A phenylalanine sits in a loop of bacterial polyribonucleotide nucleotidyltransferase, offering an aromatic ring amid leucines and charged side chains. This RNA-degrading enzyme is the target of a 71-residue helical minibinder. All structures and outcomes here are computed predictions, not experimental measurements.

Target sequence: MKINPEKIRDVIGKGGAVIRAITEETGTTIDIKDDGTITIASVSGDAANAARARIESITADVEVGKIYDGTVLKLLDFGAIVSILPGRDGLLHISQIANERVNAVADYLKDGQKVRVKVLEADEKGRVRLSMKAVTAEEGGAGSAPGSAPA

Starting binder: SGEAERILARFMERVMREMGISRRSLEELARFPGPGRPARETIETMVYVGEGETRRRFSRILRETEREVRQ

In silico complex, binder last:
């Protein structure tokens, strides 16, 4: 498997703690090259798949169009900064909070609030744009609505 | 400081004054997605996050600010 080379230290961890935990928990041998190439050696396909899944969870990139369970980190006058993965934040503009006019972000969101957000855009500089109302539009079309307005 | 830094400072002052956006909000946005970004990238991020009327107003203020700094 291959990861972004910038993520290598996240997989290794301080003093090798993260990579060691993975190898001990799965019973695998893991080799990491400077270009982000990772080789997982195991006699068991299940153990290799477990190690791969663990590395993927640590190195996950933000996917455009995917819905995340995010946490509001900071409120801004025009939106919020929302955590969607460890160490990965996105910007939720006030116009993306609900299908109605939102006059104040604090009327809908508070620090630490759990929100579901869809990634509208992500660029190579790490800037991520999020939407709550896009989640509502996608899910509202899929099943019986509870009758509540987006909150 | 350089041209981009002067543009950023004036841009932020105008946005705070004309749109009523707090300095704290702009400073939090300026550190996004991480500290140490060049002023030009910070400016891009501030326009990038805007949508609709907010983006139009940010973009107008930026253009006027760039014009003023470059004179």
């Amino acid at each position: 498997m291959k990861i972004n080379p910038e993520k290598i230290r996240d997989v290794i961890g301080k003093g090798g703690a993260v990579i060691r935990a993975i190898t001990e928990e799965t019973g695998t041998t893991i080799d990491i090259k400077d270009d982000g190439t990772i080789t997982i050696a195991s006699v068991s396909g299940d153990a290799a798949n477990a190690a791969r899944a663990r590395i993927e969870s640590i190195t996950a990139d933000v996917e455009v169009g995917k819905i995340y369970d995010g946490t509001v980190l900071k409120l801004l006058d025009f939106g919020a900064i929302v955590s969607i993965l460890p160490g990965r934040d996105g910007l939720l503009h006030i116009s993306q909070i609900a299908n109605e006019r939102v006059n104040a972000v604090a009327d809908y969101l508070k620090d630490g609030q759990k929100v579901r957000v869809k990634v509208l855009e992500a660029d190579e500089k790490g800037r991520v744009r999020l939407s709550m109302k896009a989640v509502t539009a996608e899910e509202g079309g899929a099943g019986s609505a509870p009758g509540s307005a987006p909150a | 400081s350089g041209e981009a830094e002067r543009i950023l400072a004036r841009f932020m002052e105008r946005v705070m004054r004309e749109m009523g956006i707090s300095r704290r909000s702009l400073e939090e946005l300026a550190r996004f997605p991480g500290p140490g970004r060049p002023a030009r990238e910070t400016i891009e991020t501030m326009v990038y996050v805007g949508e609709g009327e907010t983006r139009r107003r940010f973009s107008r203020i930026l253009r006027e600010t760039e014009r003023e700094v470059r004179q």

That phenylalanine is the target's F78. Every residue named here with a number above 71 belongs to the target, and the rest belong to the binder. Each candidate is made from, and compared with, the baseline: the best design so far.

The binder's F32 lies in a loop against the target's D89, G90, L91 and R127. For binding, is F32K an upgrade or a downgrade?

Prediction: A large downgrade. The binder no longer has a reliable placement on the target. A flexible, charged lysine is probably a poor substitute for a ring lying against L91, especially beside the positive R127.

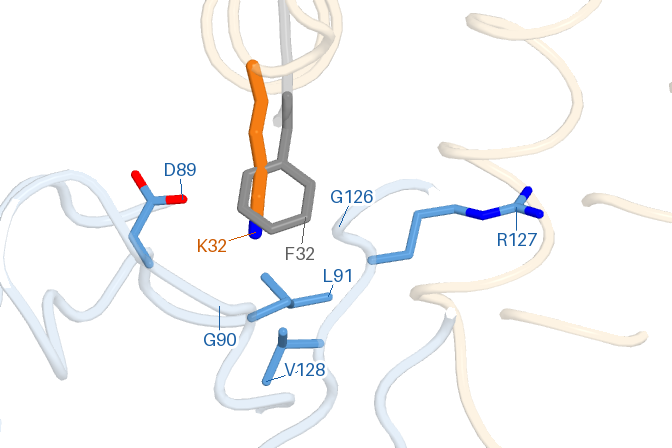
F32K near target D89, G90, L91 and R127, with the old side chain gray, the new one orange and target residues blue. Here and below, any dashes link polar atoms that lie close in one sampled model; only those that persist from model to model count as bonds in the text.

Binder S25 hydrogen-bonds to target D77, E28 forms a salt bridge with K74, and Y48 rests on R127 and R129. How does S25F/E28A/Y48M change binding?

Prediction: It erodes binding severely, leaving the complex uncertain. Phenylalanine cannot reproduce serine's side-chain hydrogen bonds and may crowd D77, but the three replacements are not separated here.

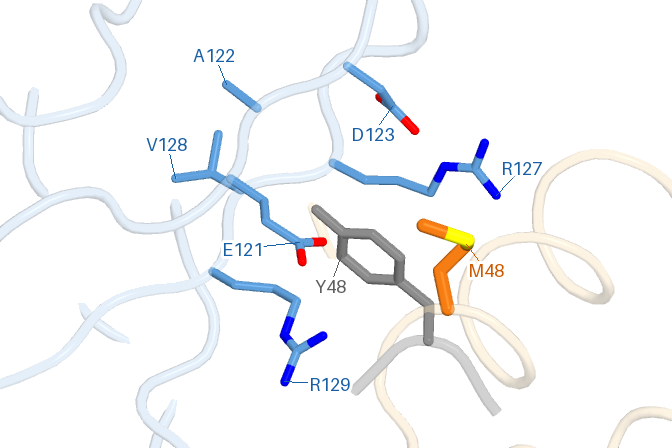
Y48M beside target E121, D123, R127 and R129.

Binder P33 touches target G126, Y48 leans on R127 and R129, and G50 grazes H93 and R129. Is the effect of P33Y/Y48Q/G50N on affinity positive, negative or null?

Prediction: Roughly null, so the baseline stays. Y33 hydrogen-bonds to the backbone of L91 and V128, and N50 meets F78 and H93. However, Q48 hardly reaches the arginines, and T45 loses its hydrogen bond to R127. Gains and losses may cancel.

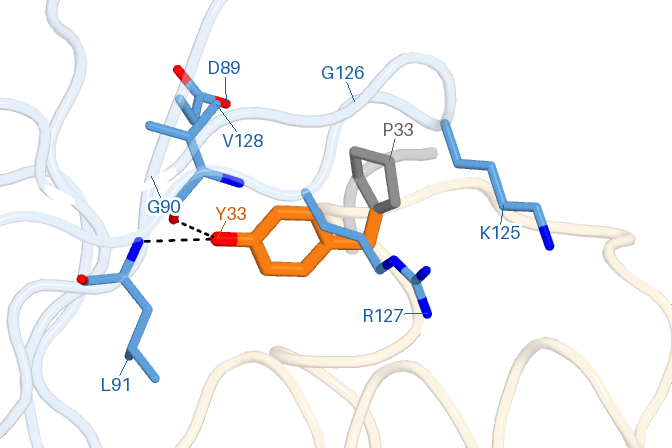
P33Y among target G90, L91, R127 and V128.

Binder L29 contacts target F78 and L91, F32 covers the strand around G90, and R55 sits near the like-charged R129. Is L29M/F32L/R55E an upgrade or a downgrade?

Prediction: A steep downgrade, with no dependable bound arrangement. Glutamate should suit R129 better than arginine does, so disturbing the two hydrophobic residues seems the likelier cost.

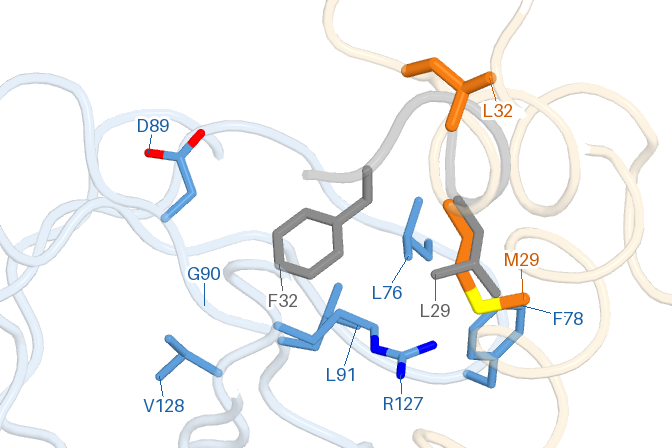
F32L and L29M, overlaid on the earlier pose, with target L76, F78, G90 and L91.

The binder's loop residue I21 rests against target F78. What does I21Q do to binding?

Prediction: It weakens binding sharply, and the binder's position becomes unclear. Since this replacement comes alone, it suggests that the F78 ring needs a nonpolar partner here, a role an amide fills poorly.

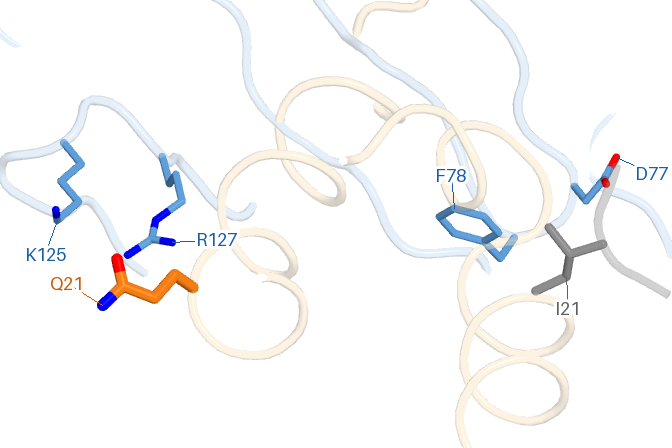
I21Q, overlaid on the earlier pose, near target D77 and F78.

In a binder loop, E51 hydrogen-bonds to target S95 and Q96, pairs with R129 and touches H93. Is the effect of E51D positive, negative or null?

Prediction: Essentially null, and it is not kept. Aspartate gives up some packing against Q96 and R129 but retains the hydrogen bonds and salt bridge. The carboxylate appears to matter more than the length of the chain carrying it.

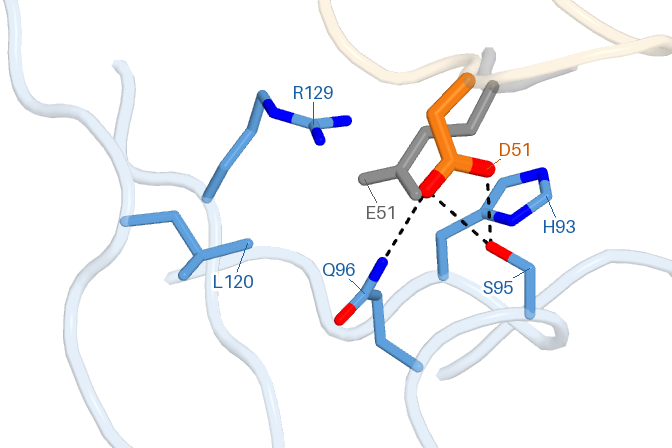
E51D with target H93, S95, Q96 and R129.

Binder S25 hydrogen-bonds to target D77, while E41 and E44 in the third helix pair with K125 and R127, respectively. Is S25D/E41D/E44V an upgrade or a downgrade?

Prediction: A major downgrade, and no trustworthy complex emerges. D25 would face another negative charge in D77, D41 has less reach, and V44 cannot form a salt bridge. Any of these could contribute.

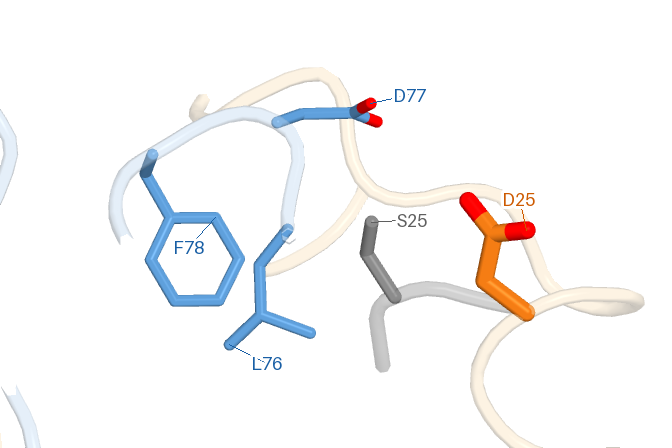
S25D, overlaid on the earlier pose, beside target L76, D77 and F78.

Binder R37 brushes target K125, Y48 lies on R127 and R129, and E51 links S95, Q96 and R129. How does R37E/Y48R/E51N alter binding?

Prediction: It erodes binding heavily, and the docking is unresolved. Placing an arginine beside the target's arginines while removing a neighboring negative charge plausibly turns attraction into repulsion.

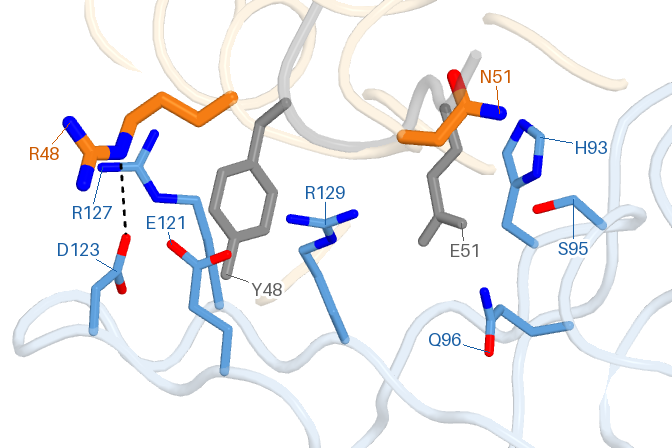
E51N and Y48R near target S95, Q96, R127 and R129.

Binder F32 contacts target L91 and R127, E44 pairs with that same arginine, and R55 lies near R129. Is the effect of F32L/E44R/R55Y on affinity positive, negative or null?

Prediction: Negative, with no settled binding geometry. Leucine lacks the broad face of phenylalanine, and R44 would confront R127 with a like charge, though neither can be singled out.

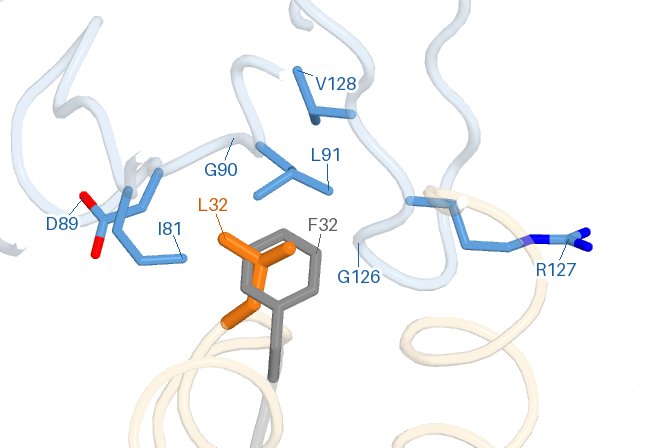
F32L among target I81, D89, G90, L91 and R127.

The binder's G34 sits in a loop and makes no lasting contact with the target. Is G34P an upgrade or a downgrade?

Prediction: A downgrade. Proline also stays clear of the target, but F32 loses R127, P33 loses G126, and the salt bridge from E28 to K74 disappears, although E44 gains a backbone hydrogen bond to R127. Restricting the backbone probably shifts the loop and its neighbors.

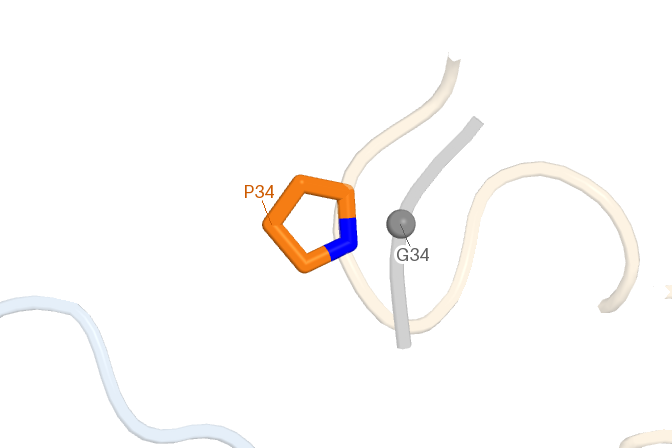
G34P, with no target residue close enough to draw.

Binder R37 skims target K125, Y48 rests on R127 and R129, and E51 bonds with S95, Q96 and R129. How does R37Y/Y48D/E51A change binding?

Prediction: It reduces binding, and the binder cannot be placed with confidence. Alanine offers none of the polar bonds of E51's side chain, a loss that an aspartate at 48 may be unable to repay.

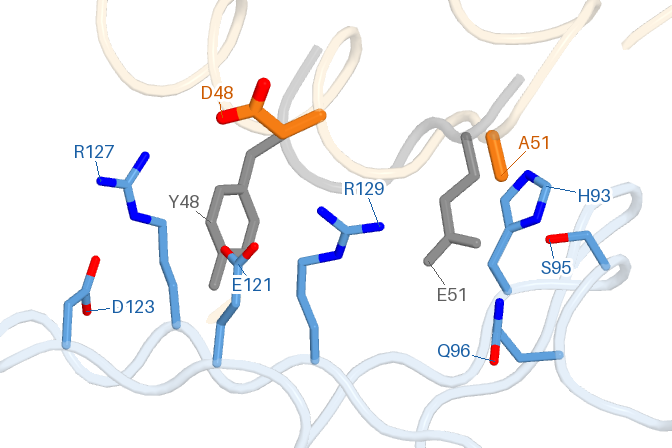
Y48D and E51A with target S95, Q96, R127 and R129.

The ring of binder Y48 lies against target R127 and R129. Is the effect of Y48Q alone positive, negative or null?

Prediction: About null, and the starting design remains the baseline. Glutamine makes only glancing contact with D123, R127 and R129, so the ring seems dispensable despite its place in the interface.

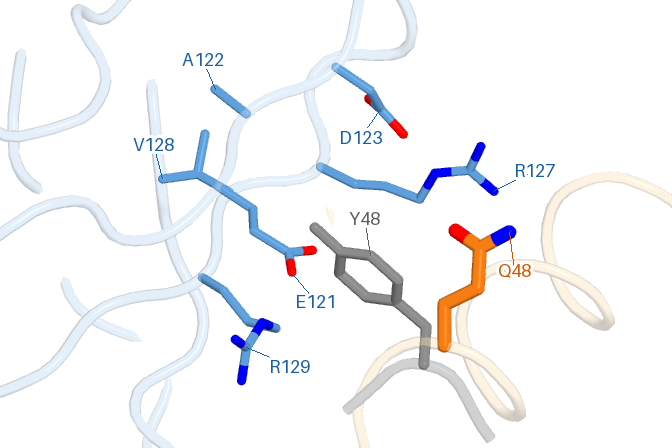
Y48Q beside target D123, R127 and R129.

Binder F32 spans target D89, G90, L91 and R127. Is F32A an upgrade or a downgrade?

Prediction: A large downgrade, without a credible docked structure. Alanine adds no charge yet fares much as lysine does, which points to loss of the large hydrophobic ring as the shared problem.

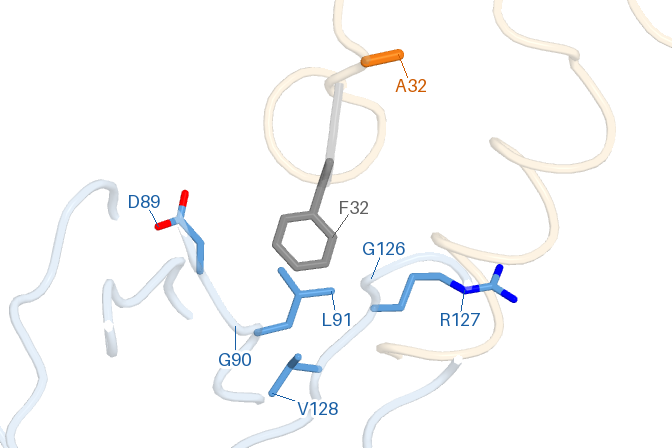
F32A, overlaid on the earlier pose, near target D89, G90, L91 and R127.

On the binder's second helix, E28 touches target K74 and L76 and forms a salt bridge with the lysine. What does E28I do to binding?

Prediction: It boosts binding, and E28I enters the baseline. Isoleucine gives up the salt bridge but still touches both residues. It probably suits L76 and the hydrocarbon stem of K74 better, while a surface salt bridge often earns little in competition with water.

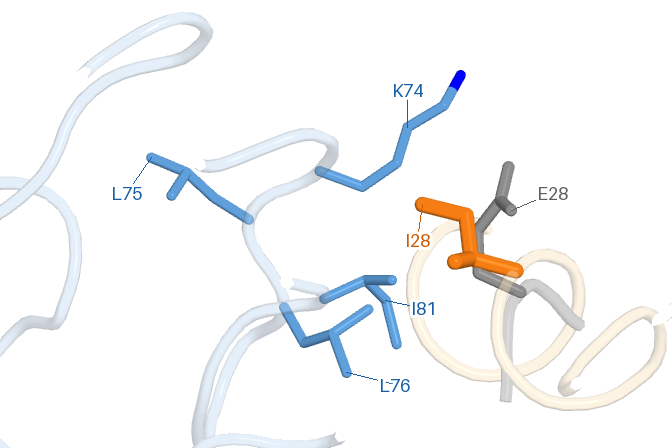
E28I with target K74, L75, L76 and I81.

Binder G50 only grazes target H93 and R129, and F58 and R63 in the fourth helix have no persistent target contact. Is the effect of G50Q/F58M/R63E on affinity positive, negative or null?

Prediction: Positive, and all three join E28I in the baseline. Q50 lies against F78 and hydrogen-bonds to H93, E51 adds a backbone hydrogen bond to H93, and P33 reaches R127. M58 and E63 remain off the interface. Glutamine offers the most visible explanation, but indirect effects of the other two cannot be excluded.

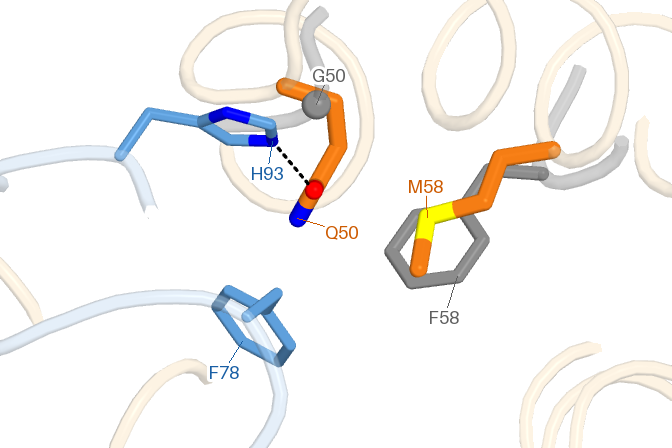
G50Q and F58M, shown with target F78 and H93.

Binder E51 now engages target H93 as well as S95, Q96 and R129. Is E51T an upgrade or a downgrade?

Prediction: A downgrade, so glutamate stays. Threonine keeps only packing against H93, and neighboring Q50 loses its hydrogen bond to that histidine. Since aspartate is tolerated, the missing carboxylate is the likely cause.

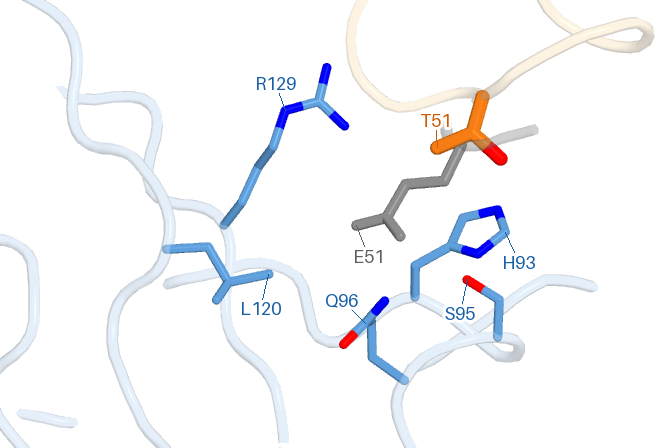
E51T near target H93, S95, Q96 and R129.

In the binder's fourth helix, T54 scarcely reaches target H93. How does T54Y change binding?

Prediction: It strengthens binding and is carried into the baseline. Tyrosine settles against F78, H93 and I94. Its ring probably covers aromatic and nonpolar surface that threonine is too short to reach.

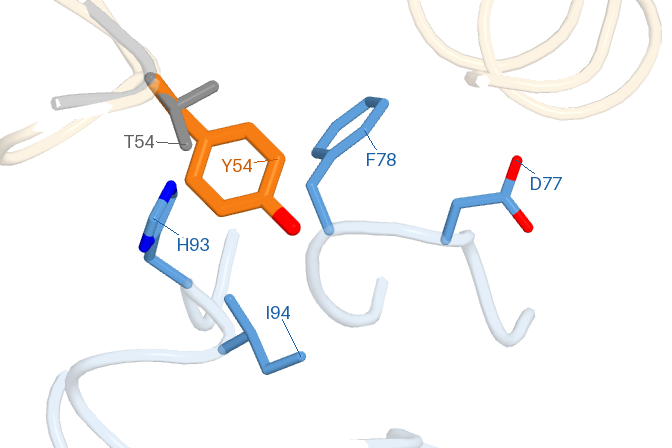
T54Y beside target F78, H93 and I94.

Binder I21 rests on target F78, T45 hydrogen-bonds to R127, and R55 sits close to R129. Is the effect of I21R/T45W/R55Y on affinity positive, negative or null?

Prediction: Strongly negative, so the baseline stands. R21 only brushes D77 and F78, W45 touches R127 without the hydrogen bond, and Y55 finds no steady partner. F32 also loses L91. The result echoes I21Q, suggesting that a polar side chain at 21 is costly, though the bulky tryptophan may share the blame.

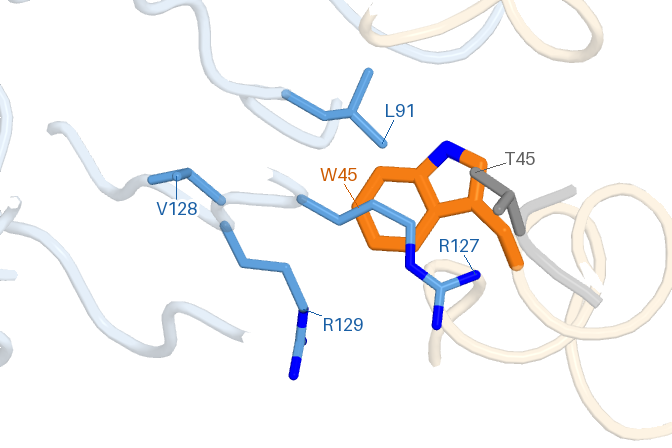
T45W among target L91, R127, V128 and R129.

The best design overall is E28I/G50Q/T54Y/F58M/R63E. It is predicted to bind far better than the starting design, with a confidently modelled interface.

Final binder: SGEAERILARFMERVMREMGISRRSLEILARFPGPGRPARETIETMVYVQEGEYRRRMSRILEETEREVRQ

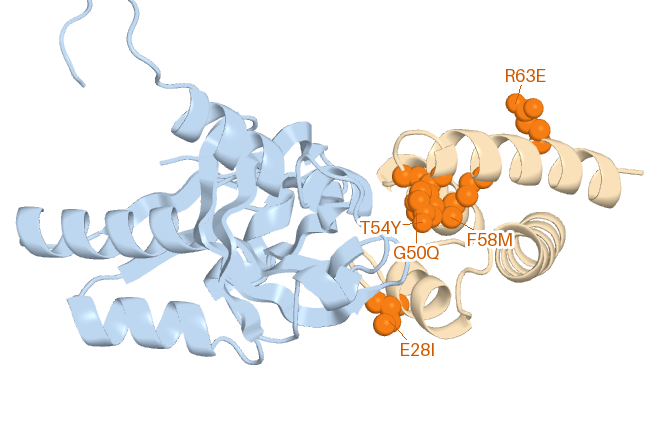
The final complex, with the target pale blue, the binder pale orange and the side chains that differ from the start as orange spheres.

What does this target want from a binder?

The predictions favor hydrophobic cover for target F78 and the strand around L91. Binder I21, L29 and Y54 gather around F78, while F32 and V49 meet L91. Single replacements make the clearest case for a nonpolar side chain at 21, large rings at 32 and 54, and isoleucine over glutamate at 28, facing K74 and L76.

Around that core, they favor specific polar partners. Position 51 calls for a carboxylate, glutamate or aspartate, to engage S95, Q96 and R129. S22 and S25 bonding to D77, T45 to R127 and Q50 to H93 also feature in the best design, though none is tested alone. Position 48 accepts either tyrosine or glutamine.

The predictions disfavor shrinking or charging F32, making I21 polar, removing the acid at 51 and replacing G34 with proline. With less certainty, since the evidence comes from combined replacements, they also disfavor an acid facing target D77 and added positive charge beside R127 and R129.